User: The target is a bacterial BrnT family toxin: MAKHHVTCHEARQVLLSGPGIRFAEKGYTEGENVYAAFGQTPGGRYLAVFFIYKQTLKTAVIISARDMSDKERNAYGRK
The starting nanobody is: QVQLVETGGGLVQPGGSLRLSCTASGFSFEFYNMYWVRQAPGKGLEWLSEIDVDGSYTSYADSVKGRFTISRDNAKNTLYLQMNSLQPDDTAVYFCAKPRYAGMTPSFGNMYWGQGTQVTVSS

Structure prediction before any mutation:
């Protein structure tokens, strides 16, 4: 489990890349659900980036990020 | 809302076995590492086991290694703990736990919990 930390830059790169978006968790506040963005950085790193989309501000607030699992990477590659 | 429901606890003799289940709703179960935690009477919380999002990595506390097995079925949104060779020291309330956000380092302050299921090992 030698996981490498995901930088803010890498997470932003994925969000700007036109990633696949999936629902992750319903938020406590209406309009603040958590979503997962699945994408690849220019450096070739496959990431799942978790963010809240604040609809009133039209902004994404990045919460966390991790490398994709093998299953996620395989599904990402099939699209 | 996040909901975790533990079942499968009960009274068992020393040396016996139980299988705990935890059903999850309100979130995409397959995106989150999941955990088992227990609290013995009068004691603090004890981390028991971790399983990653697809089940390829598991870890265990030394106190249960070799006796307990964590598993998950993402199609059923269910986490399991198989407990073998149970001893009186295993008497506790057992909790299924989900981190608040995926990819976060877990701590007792940033987890969602179920209500727990009681396991009693009588000597």
């Amino acid at each position: 489990m030698a996981k490498h930390h995901v930088t803010c830059h890498e997470a932003r790169q994925v969000l700007l890349s036109g990633p696949g978006i999936r629902f992750a968790e319903k938020g406590y506040t209406e309009g603040e659900n958590v979503y997962a963005a699945f994408g690849q950085t220019p450096g070739g790193r496959y990431l799942a980036v978790f963010f809240i989309y604040k609809q009133t501000l039209k902004t994404a607030v990045i919460i966390s990020a991790r490398d994709m699992s093998d299953k996620e990477r395989n599904a990402y590659g099939r699209k | 809302q996040v909901q975790l429901v533990e079942t499968g606890g009960g009274l068992v003799q020393p040396g016996g076995s139980l299988r705990l289940s935890c059903t999850a709703s309100g979130f995409s179960f397959e995106f989150y590492n999941m955990y088992w935690v227990r609290q013995a009477p009068g004691k603090g919380l004890e981390w028991l086991s971790e399983i990653d999002v697809d089940g390829s990595y598991t870890s265990y506390a030394d106190s249960v290694k070799g006796r307990f097995t964590i598993s998950r079925d993402n199609a059923k949104n269910t986490l399991y703990l198989q407990m073998n060779s149970l001893q009186p020291d295993d008497t506790a309330v057992y909790f299924c736990a989900k981190p608040r956000y995926a990819g976060m380092t877990p701590s007792f302050g940033n987890m969602y919990w179920g209500q727990g299921t009681q396991v009693t090992v009588s000597s």
How does it sit on the target?

Model: Structures and binding changes alike are computed, not measured, and reflect how a model judges each variant's interface. Numbering is sequential along each chain.

In CDR1, S28 hydrogen-bonds to the backbone of target F23 and A24, E30 forms a salt bridge with target R22, and F31 rests against target R22, A24, A36, F38 and F50. Binder Y32 and K98 engage target E25. In CDR3, Y101 meets target I63, and A102 meets target F50 and S64.

User: What does the first step, G26->L with Y112->F, do?

Model: Predicted affinity is about the same, so neither is kept. CDR1 position 26 only grazes target E25 and K26 either way, and CDR3 position 112 gives up just marginal contact with target E25 and Y28.

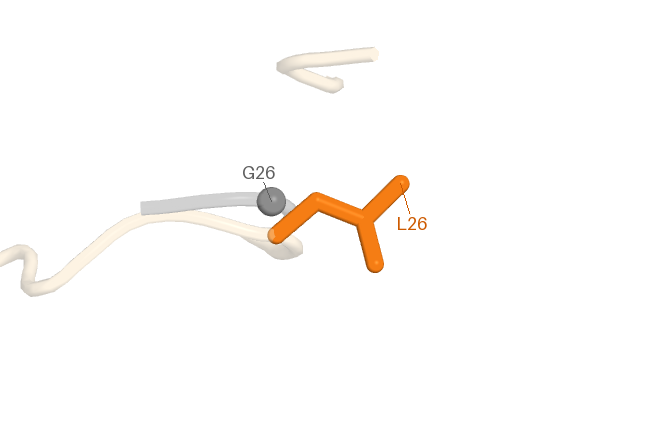
G26->L, with the old side chain gray and the new orange; target residues, blue elsewhere, are too distant to appear. Dashes in these pictures mark polar contacts in a single prediction; a bond that most other predictions lack is treated as absent in the text.

User: And S28->W?

Model: The calculation strongly disfavors it. Tryptophan lacks the small hydroxyl that bonds to the backbone of target F23, and may crowd that strand. The model cannot place this variant reliably.

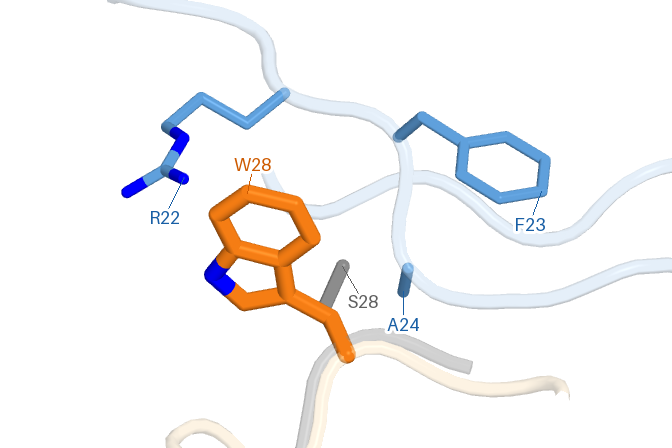
S28->W beside target R22, F23 and A24.

User: What about S28->K?

Model: Predicted affinity is lower. No dependable pose emerges, but a long, charged lysine is unlikely to reproduce serine's close bond to the target backbone.

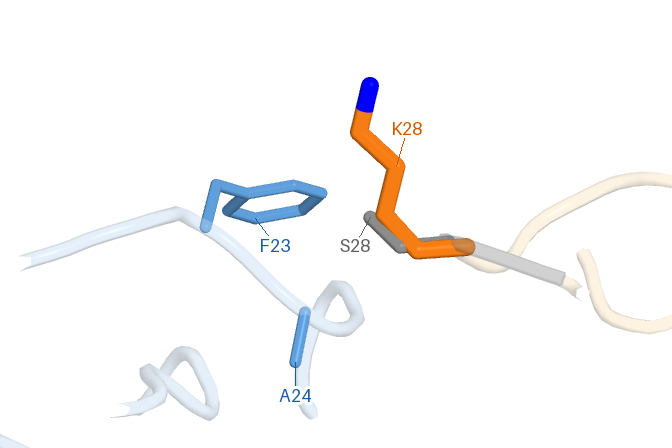
S28->K beside target F23 and A24.

User: How do V53->P, S56->D and Y57->S fare in CDR2?

Model: Predicted affinity is essentially unchanged, and the starting design stays. The old residues hardly engage the target. Binder D54 gains hydrogen bonds to target S69, D70 and K71, but the new D56 sits near target D70, where repulsion may offset them.

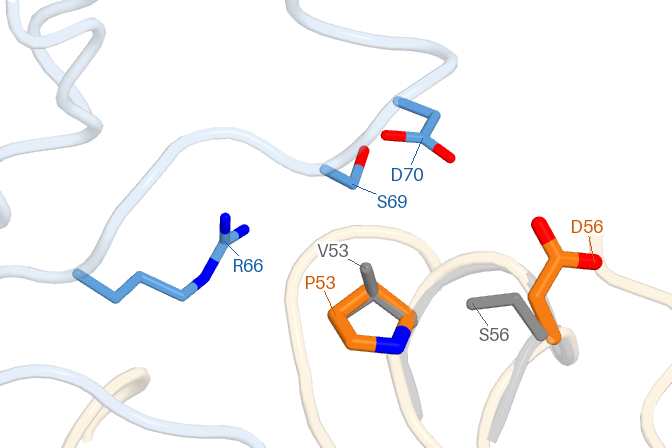
V53->P and S56->D with target R66, S69 and D70.

User: What about V53->H, Y101->R and P106->L?

Model: The calculation disfavors this step. Of the replaced residues, only Y101 has a firm contact, with target I63. Losing its ring may matter, but the new pose is uncertain and no substitution is isolated.

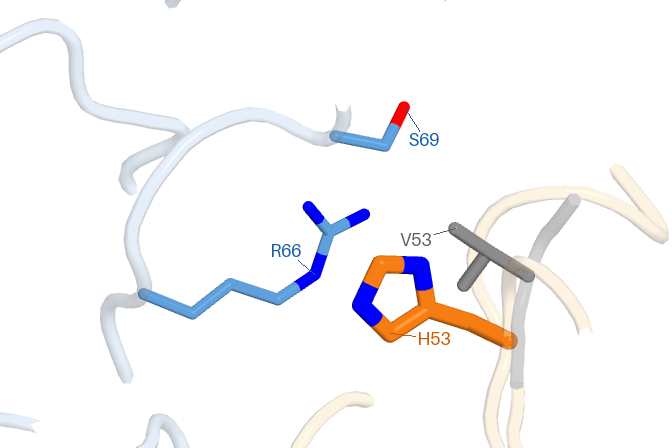
V53->H near target R66 and S69.

User: And G26->A with M104->L?

Model: Predicted affinity is higher, making this the best design so far. A26 forms a backbone hydrogen bond with target K26, and binder Y112 gains a bond to target E25. CDR3 position 104 has no stable contact before or after. Both substitutions carry forward, their effects unseparated.

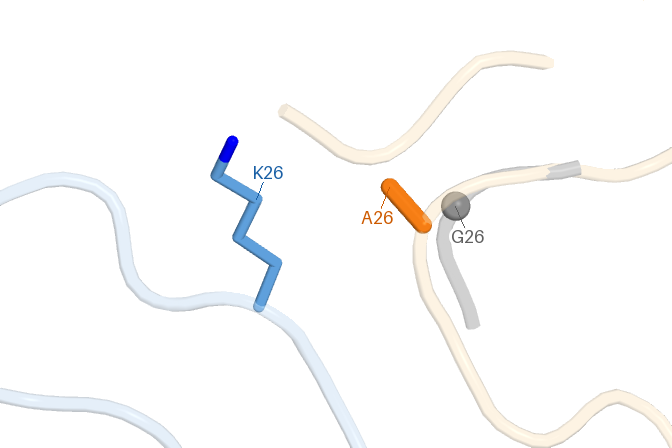
G26->A beside target K26.

User: What do S28->F, F31->Y and R100->H do?

Model: They are heavily disfavored by the calculation, which finds no reliable pose. Binder R100 only brushes target E25, so likelier causes are losing serine's hydroxyl or bringing a tyrosine hydroxyl toward nonpolar target F38 and F50.

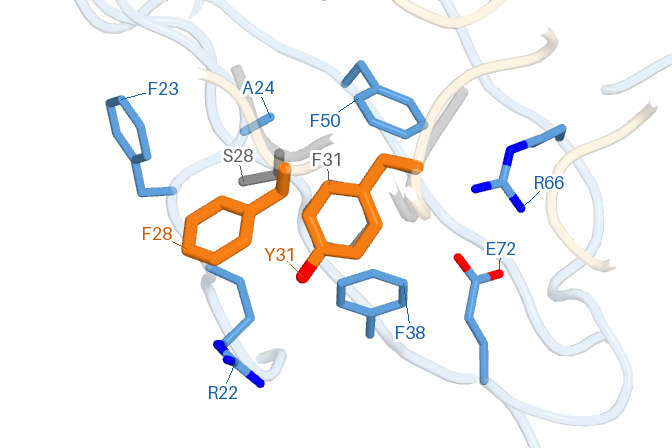
F31->Y and S28->F with target residues including F23, A24, F38 and F50.

User: How about A26->G, S28->A and A102->L?

Model: Predicted affinity is far lower. Alanine is small but cannot replace serine's bond to target F23, and leucine may crowd target F50 and S64. Without a trustworthy pose, both remain inferences.

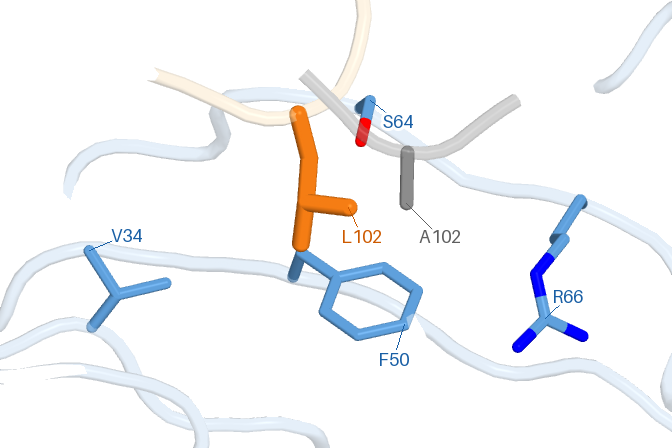
A102->L with target V34, F50, S64 and R66.

User: And F27->Y in CDR1?

Model: The calculation favors it, and it joins the best design so far. Both rings lie against target E25, and the added hydroxyl shows no new bond, so the contacts leave the gain unexplained.

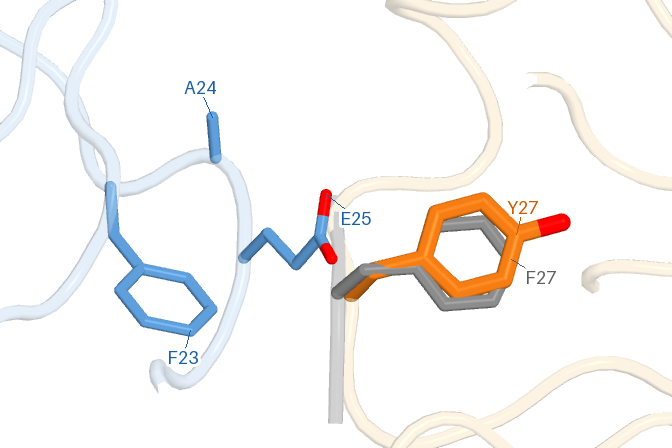
F27->Y beside target F23, A24 and E25.

User: What happens with E30->D, A102->L and G103->V?

Model: Predicted affinity is much lower. The shorter D30 loses the salt bridge to target R22 here. L102 still touches target F50, but V103 loses glycine's faint contact with target A65 and R66. Binder A26 and Y112 also lose their hydrogen bonds, suggesting that a bulkier CDR3 shifts the interface.

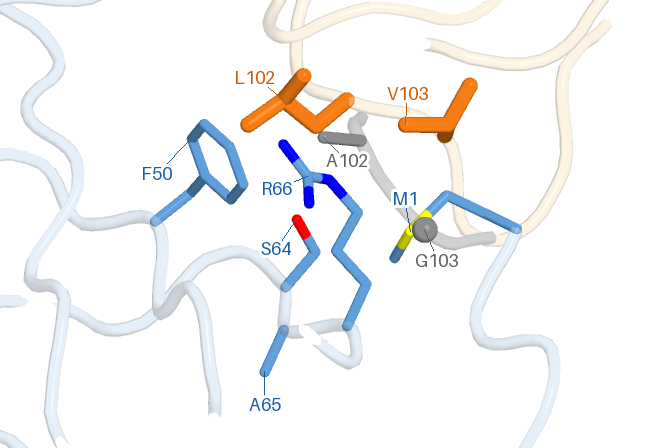
A102->L and G103->V with target residues including F50, S64, A65 and R66.

User: What about A26->G alone?

Model: Predicted affinity holds about level, and A26 stays. Glycine keeps the backbone bond to target K26, so that bond apparently does not need alanine's methyl group in this design.

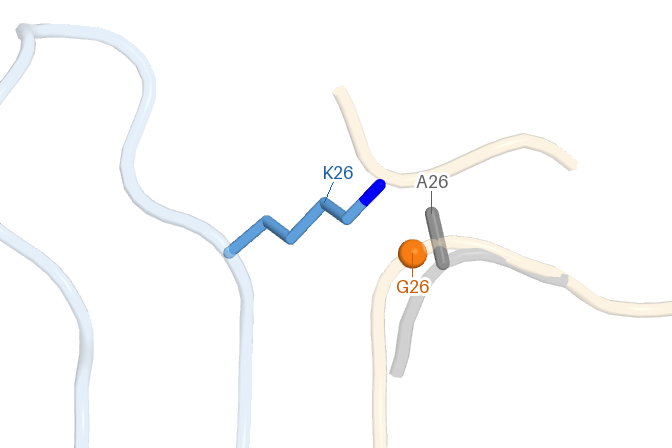
A26->G beside target K26.

User: And F31->Q, V53->Q and K98->R?

Model: The calculation strongly disfavors the combination and leaves its placement unresolved. Polar Q31 probably suits target F38 and F50 poorly, while R98, though still positive, may alter the salt bridge to target E25.

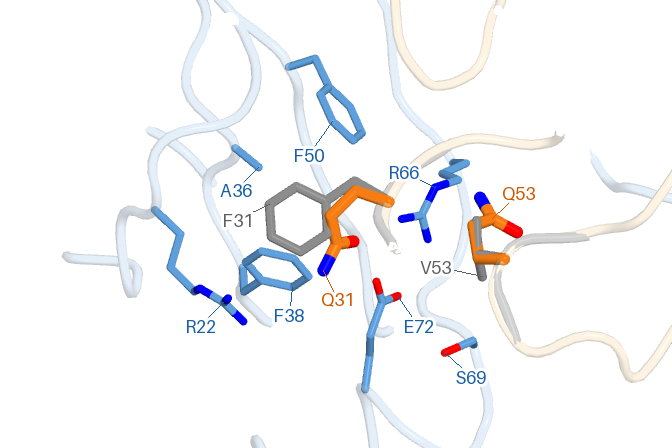
F31->Q and V53->Q, overlaid on the earlier design's pose, with target residues including F38, F50, R66 and S69.

User: What do E30->D, F31->L and A102->S do?

Model: Predicted affinity is higher, and all three enter the best design so far. D30 keeps the salt bridge to target R22 this time. L31 no longer reaches target A36 but covers the rest of the nonpolar patch, and binder Y32 now meets target A24. S102 keeps alanine's contacts and adds a hydrogen bond to target R66, a plausible benefit, though no substitution can take sole credit.

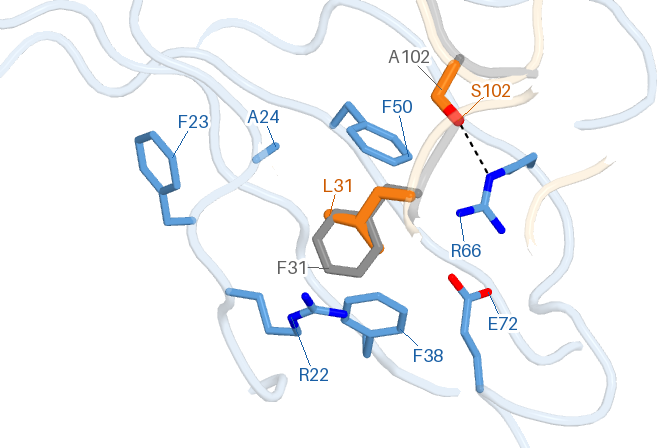
F31->L and A102->S with target residues including R22, F38, F50 and R66.

User: How does D54->Y with S102->N fare?

Model: The pair has far lower predicted affinity and no credible pose. It removes a negative CDR2 charge beside target K71 and replaces the serine bonded to target R66 with a larger amide. Either could be responsible.

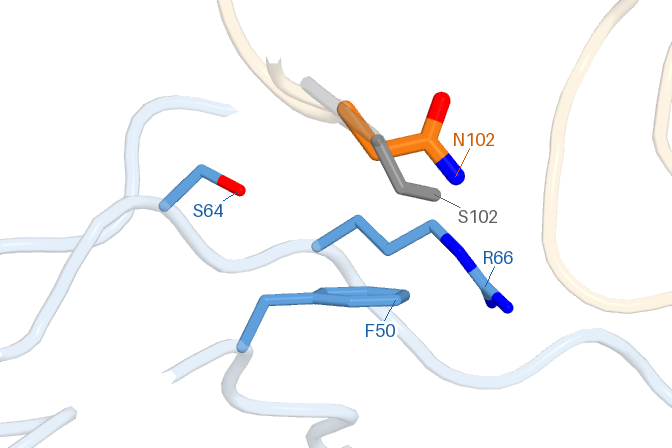
S102->N with target F50, S64 and R66.

User: And S28->K, L31->I and Y112->F?

Model: This step is sharply disfavored by the calculation, with no settled pose. It removes the hydroxyls that bond to target F23 and E25, and changes the branching against target F38 and F50. S28->K is disfavored alone in the starting design, so it probably contributes.

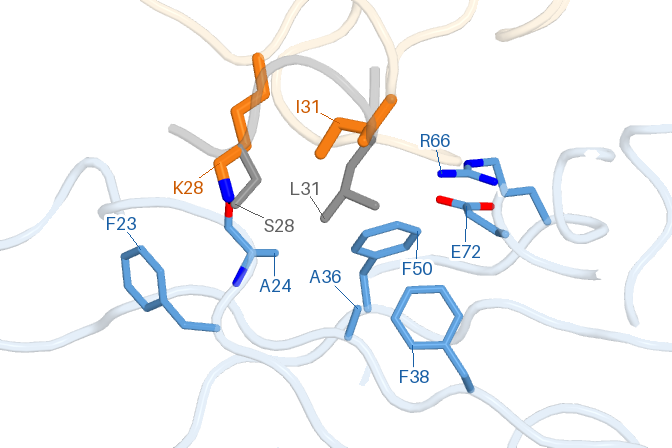
L31->I and S28->K with target residues including F23, A24, F38 and F50.

User: What about Y27->M, Y101->V and S102->Y?

Model: Predicted affinity is much lower. M27 and V101 still touch target E25 and I63, respectively. Y102 leans on target R66 without serine's hydrogen bond, while binder L104 loses contact with target S64 and binder Y112 loses its bond to target E25. The large ring may displace CDR3.

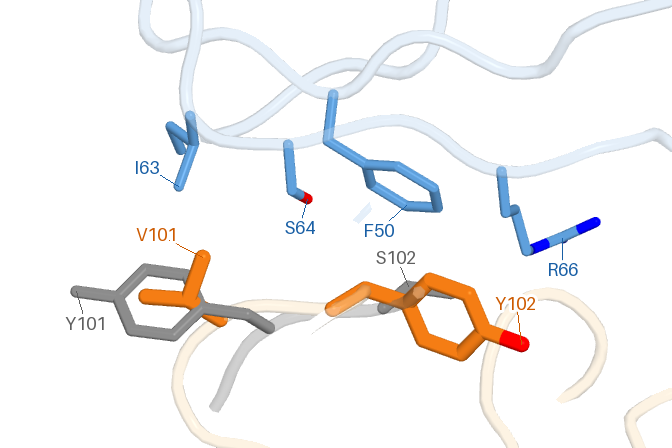
S102->Y and Y101->V with target F50, I63, S64 and R66.

User: And Y27->F, R100->Y and G103->A?

Model: The calculation strongly disfavors them. F27 reverses a favored substitution. R100 by now hydrogen-bonds to target Y28 and lies against it, whereas Y100 only skims it. A103 gains contact with target S64, A65 and R66, but binder Y112 loses its bond to target E25. The added packing apparently cannot compensate.

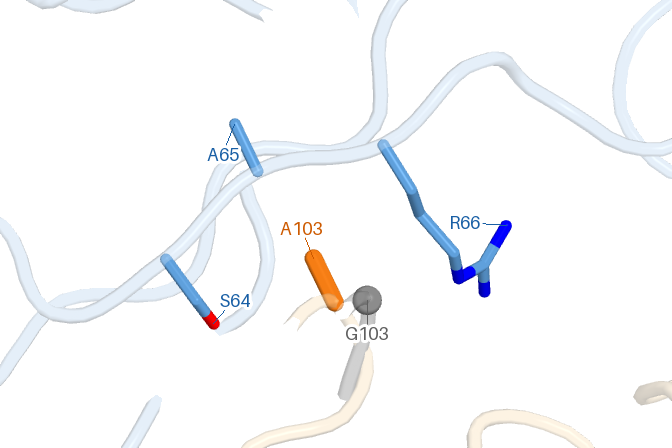
G103->A with target S64, A65 and R66.

User: What does S28->R do?

Model: Predicted affinity is far lower. Arginine keeps the backbone bond to target A24 but loses the bond to target F23. It also brings a likely repulsive positive charge near target R22, which binder L31 stops touching.

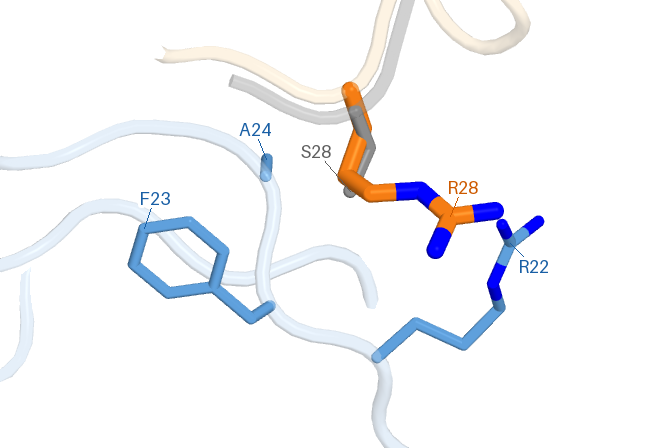
S28->R beside target R22, F23 and A24.

User: Which design is best overall?

Model: The one carrying G26->A, F27->Y, E30->D, F31->L, A102->S and M104->L. Its predicted affinity is far higher than the starting design's, and its interface is confidently modelled.

Its sequence is: QVQLVETGGGLVQPGGSLRLSCTASAYSFDLYNMYWVRQAPGKGLEWLSEIDVDGSYTSYADSVKGRFTISRDNAKNTLYLQMNSLQPDDTAVYFCAKPRYSGLTPSFGNMYWGQGTQVTVSS

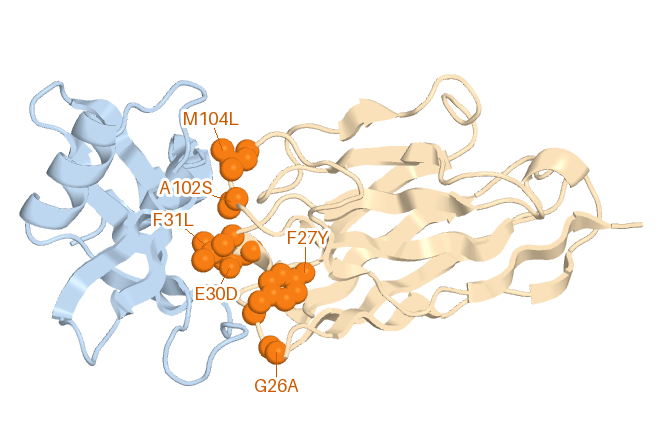
The final complex, with the target pale blue, the binder pale orange and the changed side chains as orange spheres.

User: What does this target want from a binder?

Model: The predictions favor an interface carried by CDR1 and CDR3. In CDR1, that means serine at 28 for the target backbone, an acid at 30 for target R22, and a hydrophobic residue such as leucine or phenylalanine at 31 for target F38 and F50. Around target E25, they favor binder tyrosines at 27, 32 and 112 and lysine at 98. In CDR3, the favored design has arginine at 100 for target Y28, tyrosine at 101 for target I63, and a small serine at 102 that reaches target R66.

The clearest thing to avoid is a large or positive side chain at 28. Polar groups at 31 and added bulk at 102 or 103 also look unfavorable in the predictions, though that evidence comes only from combined substitutions.